The starting nanobody lay against a helical face of a Pseudomonas phage tail protein, touching it with framework residues as well as all three CDR loops.

Target sequence: MANQARGQRDYLLSVAAIRIAPLQDAADLDEATTAEVALLKKWKQYRVAVNRVPDQPDYPLSITWPVEPS

Starting nanobody: QVQLVETGGGLVQAGGSLRLSCAASGNTFKDLIMGWYRQAPGKQRELVAAINPNGYKIYADSVQGRFTISRDNAKNAVYLQMNSLTPEDTAVYFCNAILLSYEDAQGDESYWGQGTQVTVSS

Folding the sequences together gives this model.
Amino acid sequence: MANQARGQRDYLLSVAAIRIAPLQDAADLDEATTAEVALLKKWKQYRVAVNRVPDQPDYPLSITWPVEPS
Amino acid sequence: QVQLVETGGGLVQAGGSLRLSCAASGNTFKDLIMGWYRQAPGKQRELVAAINPNGYKIYADSVQGRFTISRDNAKNAVYLQMNSLTPEDTAVYFCNAILLSYEDAQGDESYWGQGTQVTVSS
């Protein structure tokens, strides 16, 4: 239970980082569109929520996994 | 700091294959998420494939089944085998390295290579 949950969290943190990288690069260059800036914020919020999964009251027995931005 | 150098790009006919390589400098390679992104003129840079330290791989839907990402931690290198290439794969391909941060205010550390051109002719 705990080992599987930790593996899933690490995987989702990887997914978030992979999606954030090009958006952050575009934002840093002042080339991001309004849509890209909004999506970057959603992915960063998602990353925060995933990182904090172990802080949930019933972790690791009951886990609410954050929903990826669409 | 991480420095990335891509090689292996070039011109290839549709249906052909190429293998891209990315050499990374630094002593943390095994802890990095390594990835390939591509950018055609006037388009966003898009994910092609990535591989995390545990060996989990992620592919864009458009390349699934045709491209394979791999890493060699002894050589500090990541590879992209590209098969069944089409003109739609034409782009500059960038190597990326990410060192995860668990702090909201700090963010991940991301490093980009210079890019290598891949051109697929019909």
């Amino acid at each position: 239970m705990a080992n599987q949950a930790r593996g899933q969290r690490d995987y989702l943190l990887s997914v978030a980082a992979i999606r954030i990288a090009p958006l952050q690069d575009a934002a840093d260059l002042d080339e991001a569109t309004t849509a890209e800036v909004a999506l970057l914020k959603k992915w960063k919020q998602y990353r925060v929520a995933v990182n904090r999964v172990p802080d949930q009251p019933d972790y690791p027995l009951s886990i609410t996994w954050p929903v990826e931005p669409s | 700091q991480v420095q990335l150098v891509e090689t292996g790009g070039g011109l290839v006919q549709a249906g052909g294959s190429l293998r891209l390589s990315c050499a990374a400098s630094g002593n943390t390679f095994k802890d990095l998420i390594m990835g390939w992104y591509r950018q055609a003129p006037g388009k966003q840079r898009e994910l092609v494939a990535a591989i995390n330290p545990n060996g989990y791989k992620i592919y864009a839907d458009s390349v699934q089944g045709r491209f394979t990402i791999s890493r060699d931690n002894a050589k500090n290198a990541v590879y992209l085998q590209m098969n069944s290439l089409t003109p739609e794969d034409t782009a500059v391909y960038f190597c990326n390295a990410i060192l995860l941060s668990y702090e909201d205010a700090q963010g991940d550390e991301s490093y980009w290579g210079q890019g290598t051109q891949v051109t697929v002719s019909s």

All structures and outcomes here were computed from a model and remain unverified by measurement. Numbering is sequential along each chain, not by an antibody scheme.

Most of the interface followed one target helix. The binder's I33, L47 and A50 gathered around target I18, whose backbone accepted a hydrogen bond from binder Y37, while binder N52 hydrogen-bonded to target S14. In CDR3, I98 rested on target A17, and L100 and Y102 on target L13. Framework W112 covered target A21, P22 and D25. Salt bridges flanked this core, pairing binder R45 with target D25, binder D104 with target R52, and binder D108 with target R47.

The bottom line on Y to E at position 56 was much better predicted binding than the starting design. This CDR2 residue lay against target Y11 as either tyrosine or glutamate, and over in CDR3 the backbone of S101 gained a hydrogen bond to target R47. A flexible, acidic side chain may have suited this spot better than a ring, although the contacts hardly explained so large a gain. This mutant became the reference, the design on which new mutants were built and against which they were judged.

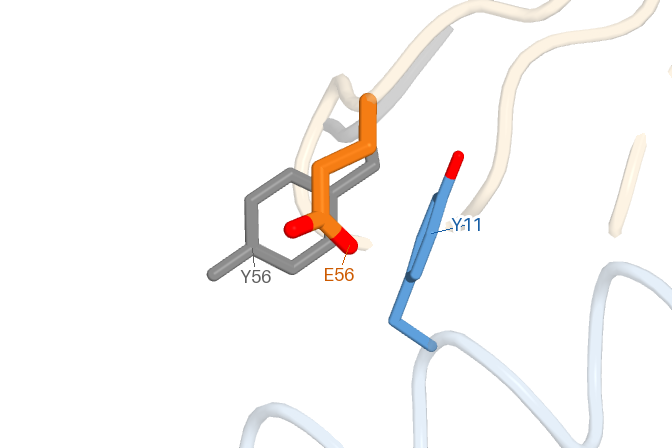
Y to E at position 56 beside target Y11, with the old side chain gray, the new one orange and target residues blue. The close-ups each come from a single predicted structure, whose polar contacts are dashed; some don't hold up in repeat predictions, and the text doesn't count them.

With I to Y at position 33, E to F at 56 and Y to N at 102, the binder's modelled hold loosened greatly. No reliable pose emerged, so the new contacts were unknown. In CDR1, I33 had fitted against target S14 and I18, where a tyrosine might be crowded, but the other two mutations could equally have been responsible.

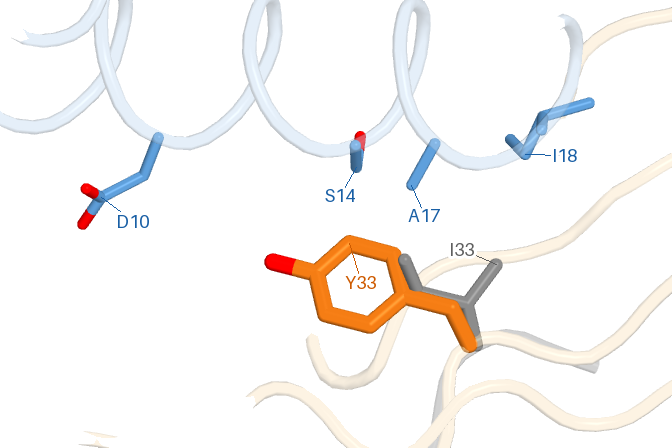
I to Y at position 33, overlaid on the reference pose, with target D10, S14, A17 and I18.

It seemed that Y to W at position 102 left predicted affinity far lower. Tryptophan still leaned on target L13, as tyrosine had, but the neighbouring binder S101 lost its backbone hydrogen bond to target R47. The larger ring may have kept its own contact at the price of shifting CDR3.

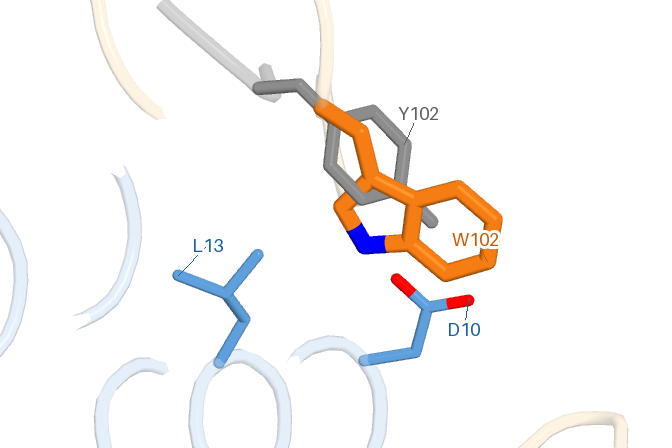
Y to W at position 102, with target D10 and L13.

For I to V at position 33, I to F at 98 and L to I at 100, the upshot was much poorer predicted binding. The original side chains had formed a hydrophobic strip along target L13, S14, A17 and I18, and the mutant could not be placed with confidence. All three replacements were hydrophobic too, which suggested that shape mattered somewhere along this strip.

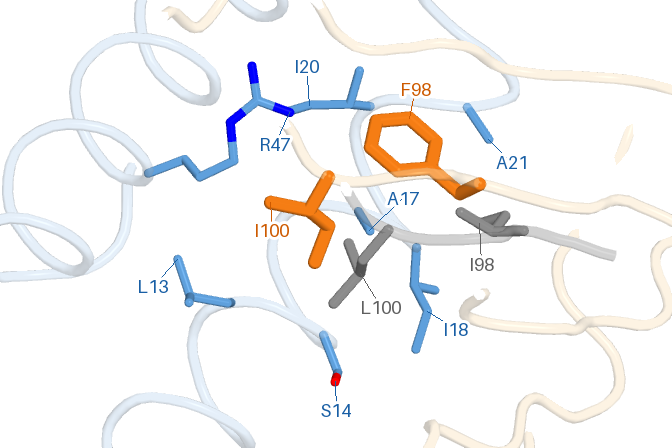
I to F at position 98 and L to I at 100, with target residues including L13, A17 and I18.

With E to W at position 103, the predicted grip weakened. This CDR3 glutamate had only grazed target N51, and the tryptophan found no lasting partner, while the bond from binder S101 to target R47 disappeared. A large hydrophobic ring with nothing to bury itself against was probably a poor trade for a well-solvated charge.

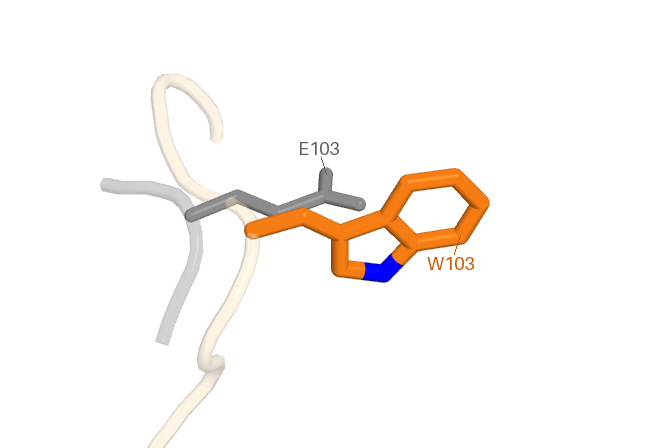
E to W at position 103, with no target residue near enough to draw.

Taken together, E to Y at position 56, A to G at 105 and S to N at 110 appeared to leave computed affinity much lower. The restored tyrosine both touched target Y11 and hydrogen-bonded to it, and N110 brushed target A21 as lightly as serine had. Glycine gave up the alanine's contact with target R47, and binder S101 lost its bond there too. The result agreed with the earlier preference for glutamate at 56, though a more flexible CDR3 may have contributed.

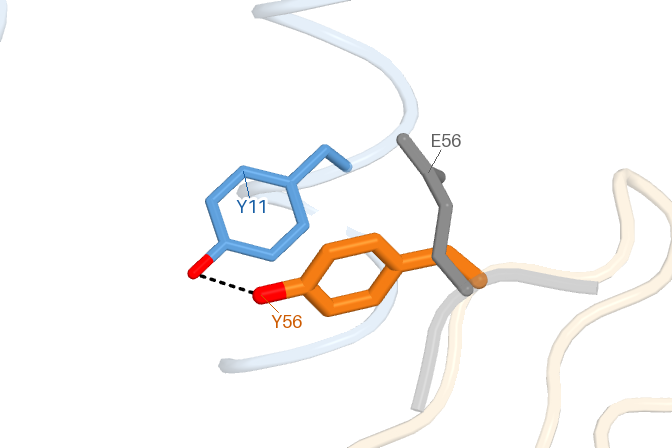
E to Y at position 56, with target Y11.

The verdict on E to F at position 56, I to A at 58 and D to Y at 108 was far weaker predicted binding, with no dependable pose. Tyrosine could not supply the charge that binder D108 had offered target R47, and alanine had less reach than the isoleucine that had touched target V15. Either loss could have mattered, as could replacing the glutamate beside target Y11.

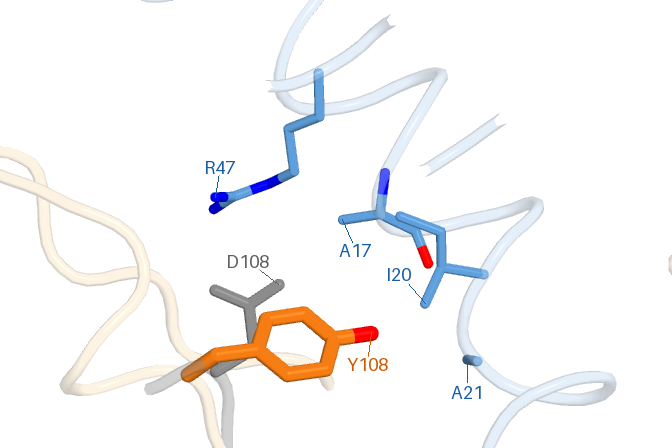
D to Y at position 108, overlaid on the reference pose, with target A17, I20, A21 and R47.

With I to V at position 33, E to K at 56 and S to N at 101, the modelled hold slackened sharply. V33 still met target S14 and I18, and K56 still met target Y11 despite the reversed charge, but N101 let go of target R47. Elsewhere, binder L100 slid from target L13 to S14, binder N52 lost its hydrogen bond to that serine, and binder W112 left target D25. The disturbance ran along the helix and could not be traced to any one mutation.

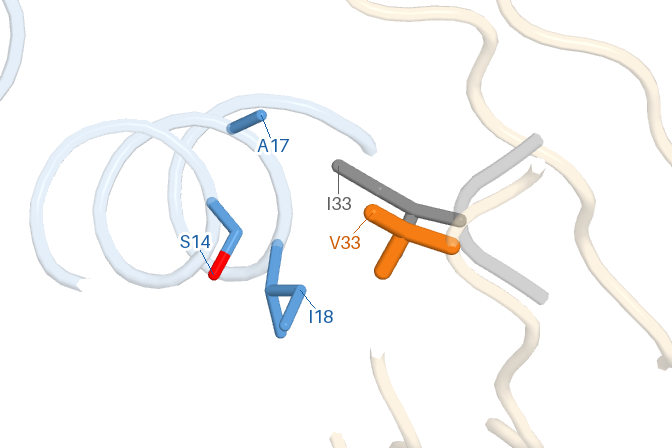
I to V at position 33, with target S14, A17 and I18.

On its own, I to W at position 98 seemed to leave expected affinity far lower. The isoleucine had sat against target A17, and with tryptophan there was no trustworthy pose. An alanine lets a partner come very close to its helix, so there was probably too little room for an indole ring.

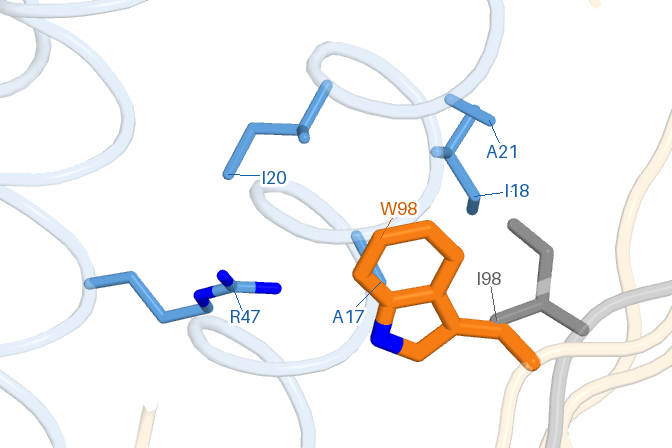
I to W at position 98, with target A17, I18, I20, A21 and R47.

The net result of I to T at position 98, S to D at 101 and A to L at 105 was poorer predicted binding. The smaller threonine scarcely reached target A17, which binder L100 now touched. D101 lost the serine's bond to target R47 and formed no steady contact, despite its complementary charge. L105 added a backbone hydrogen bond to target R47 and extended its packing to target N51, but these gains apparently did not cover the losses.

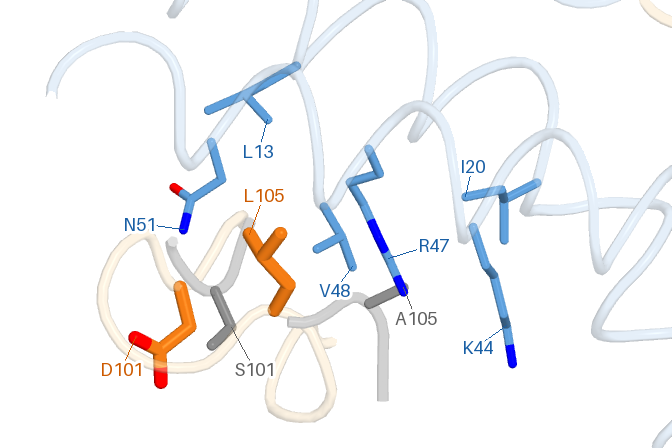
A to L at position 105 and S to D at 101, with target residues including R47, V48 and N51.

With I to L at position 98, the computed hold became much looser. Leucine still touched target A17, but binder W112 came off target P22 and binder S101 lost its bond to target R47. A new hydrogen bond from binder W112 to target D25 and a contact from binder I58 to target Y11 did not compensate. Since the two side chains are isomers, the site seemed sensitive to where the chain branched.

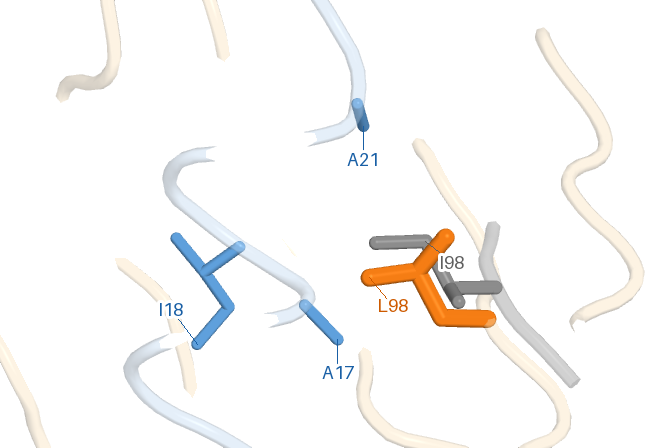
I to L at position 98, with target A17, I18 and A21.

It appeared that D to N at position 108 lowered predicted affinity. The salt bridge to target R47 gave way to glancing contacts with target A17 and R47, and the hydrogen bonds from binder N52 and S101 were lost as well. Asparagine is nearly the same size as aspartate, so the negative charge was probably what had helped anchor CDR3.

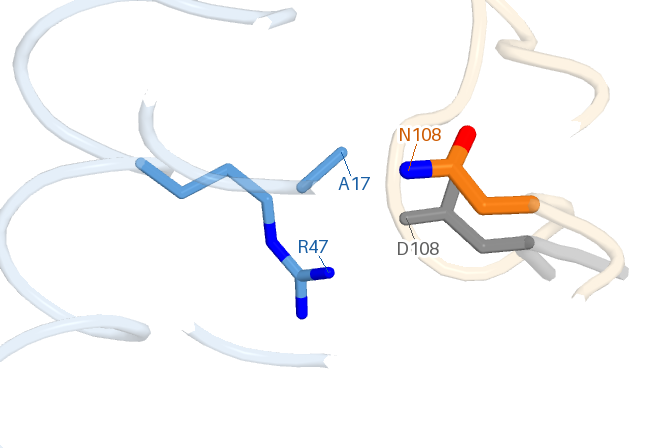
D to N at position 108, with target A17 and R47.

The bottom line on K to I at position 57, A to V at 105 and S to Y at 110 was improved predicted binding. Position 57 in CDR2 made no steady target contact before or after. Valine kept the alanine's contact with target R47 and added target V48, while tyrosine lay across target I20 and A21, where serine had only skimmed the latter. Binder I98 also reached target I18. Covering more hydrophobic surface was a plausible explanation, though no mutation was tested alone. All three were carried into the new reference.

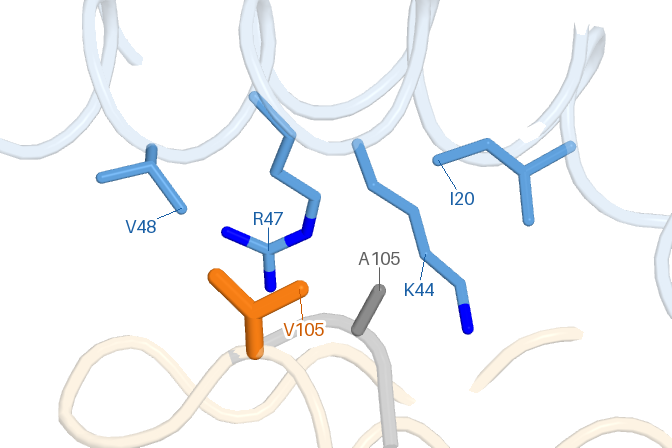
A to V at position 105, with target I20, K44, R47 and V48.

With I to F at position 33, E to L at 56 and D to G at 108, the predicted grip weakened severely, and no convincing pose was found. The mutant put a ring where isoleucine had fitted against target S14 and I18, removed the glutamate beside target Y11, and took away the charge that paired with target R47. Any of these could have been costly.

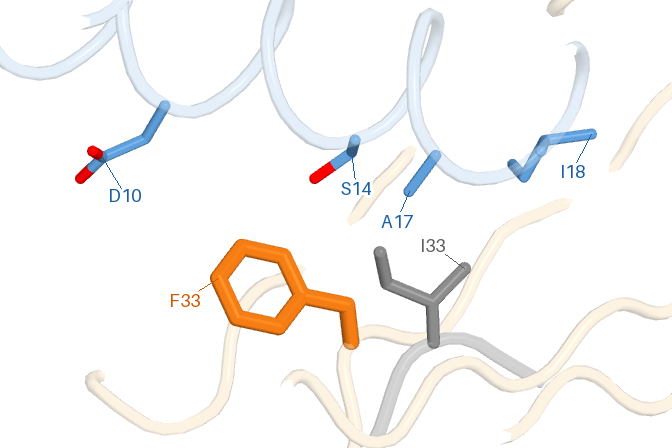
I to F at position 33, with target D10, S14, A17 and I18.

The combination of L to Y at position 100, Y to N at 102 and Y to F at 110 seemed to leave modelled affinity lower. Y100 lost the leucine's packing against target L13 and only brushed target D10 and S14, although N102 stayed in touch with target L13. Binder S101 again lost its bond to target R47. F110 kept target I20 and A21 and added target Q24, so the contacts pointed more toward trouble around binder positions 100 to 102.

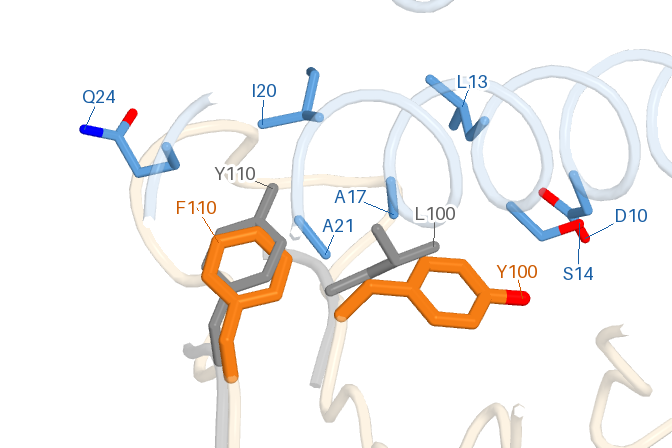
Y to F at position 110 and L to Y at 100, with target residues including L13, S14, I20 and A21.

For V to R at position 105, Q to K at 106 and Y to F at 110, the upshot was stronger predicted binding. R105 gave up the valine's contacts with target R47 and V48, but K106 made a backbone hydrogen bond to target R47, where glutamine had had no steady partner. F110 covered target A17 as well as I20 and A21.

The surrounding loop adjusted too. Binder S101 exchanged its backbone bond to target R47 for a side-chain one, the backbone of binder E103 bonded to the same arginine, and binder D104 settled against target V48. The gain may therefore have come from a reseated CDR3 or from the fit of the phenylalanine, since neither new positive charge formed a salt bridge with the target. This mutant became the reference.

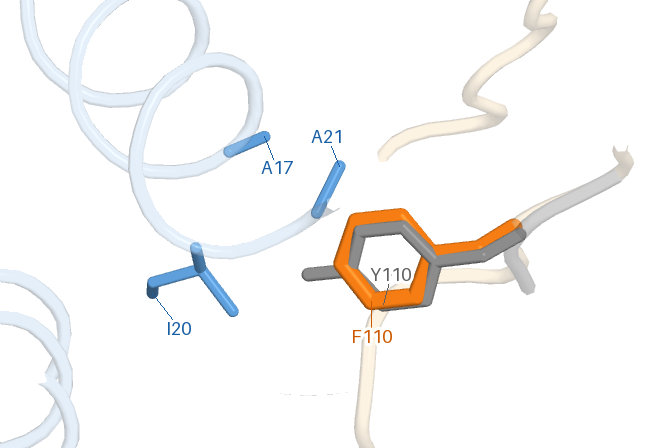
Y to F at position 110, with target A17, I20 and A21.

With I to L at position 58, L to W at 100 and S to T at 101, the expected hold loosened greatly and the pose became uncertain. In the reference, I58 only grazed target V15 and I18, whereas L100 sat against target L13 and S14, and S101 bonded to target R47. Extra bulk at the two CDR3 positions was a reasonable suspect, but there were no reliable contacts to confirm it.

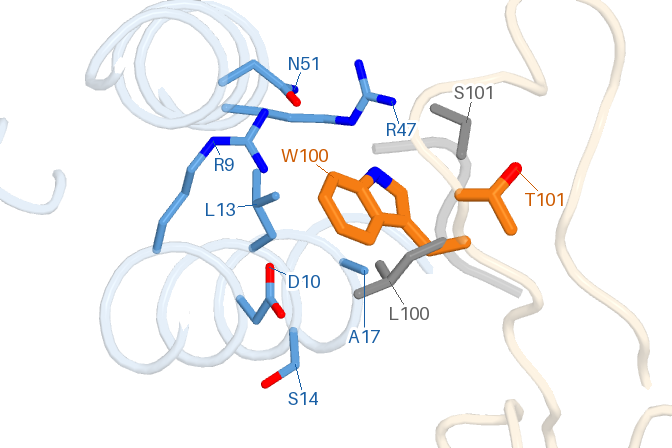
L to W at position 100 and S to T at 101, overlaid on the reference pose, with target residues including L13, S14 and R47.

It seemed that F to R at position 110 left predicted affinity much lower. Arginine kept target A21, reached target Q24 and formed salt bridges with target D25 and D28, but abandoned target A17 and I20. Binder W112 gained a hydrogen bond to target D25, while binder R45 lost its salt bridge there. Binder L100 also left target S14, and binder S101 left target R47. The new charge pairs apparently displaced an existing one and could not replace the hydrophobic cover of the ring.

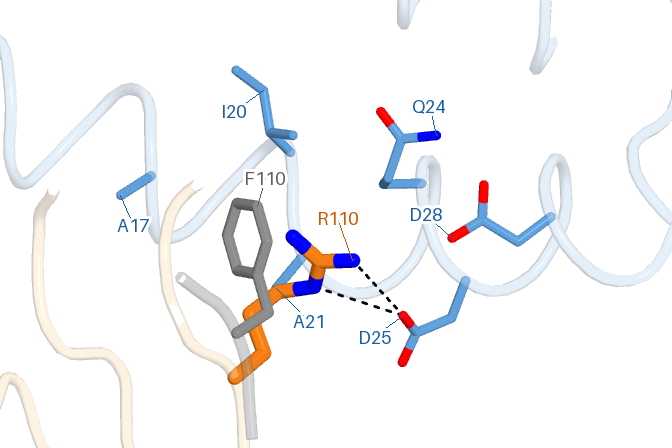
F to R at position 110, with target A17, I20, A21, Q24, D25 and D28.

The verdict on S to P at position 101, Y to L at 102 and E to R at 103 was far poorer predicted binding. The old residues had between them touched target D10 and L13 and hydrogen-bonded to target R47 and N51, and none of the replacements held a steady contact. Binder D104 also lost its packing on target V48 and N51 and its salt bridge to target R52, while binder F110 merely added target Q24. This stretch of CDR3 seemed to have peeled away, perhaps through proline's backbone constraint or an arginine facing an already basic surface.

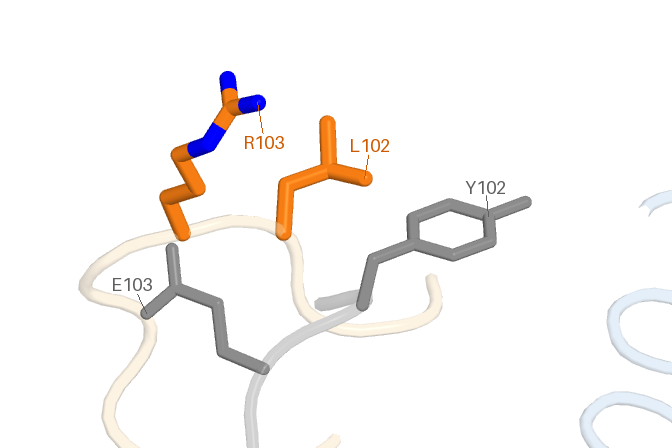
Y to L at position 102 and E to R at 103, with the old binder overlaid on the new pose and no target residue near enough to draw.

The best design overall carried Y to E at position 56, K to I at 57, A to R at 105, Q to K at 106 and S to F at 110. It was predicted to bind far better than the start, and its interface was modelled with confidence.

Final nanobody: QVQLVETGGGLVQAGGSLRLSCAASGNTFKDLIMGWYRQAPGKQRELVAAINPNGEIIYADSVQGRFTISRDNAKNAVYLQMNSLTPEDTAVYFCNAILLSYEDRKGDEFYWGQGTQVTVSS

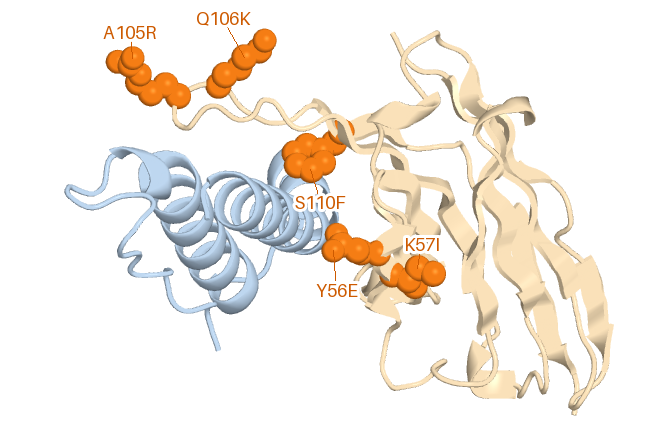
The whole final complex, with the target pale blue, the binder pale orange and the side chains that differ from the start as orange spheres.

What the predictions favored was, first, a closely fitted hydrophobic surface along the target helix from L13 to P22. On the binder, that meant I33, I98 and L100, a tyrosine at 102, and an aromatic ring at 110 over target I20 and A21, supported by the unmutated Y37, L47, A50, N52 and W112. Second, they favored a CDR3 that met the target's basic patch with acids and hydrogen bonds: D108 against target R47, D104 against target R52, and S101 and the loop backbone gathered around target R47. Third, they strongly preferred glutamate to tyrosine at binder position 56. Single mutations supported the choices at 56, 98, 102, 103, 108 and 110, whereas positions such as 33, 100 and 101 were changed only in combination.

The changes to avoid were enlarging or rebranching I98, putting tryptophan at 102 or 103, neutralizing D108, and trading the ring at 110 for arginine. Added hydrogen bonds or salt bridges did not improve predicted binding when the packing on the helix or the seating of CDR3 against target R47 suffered along with them.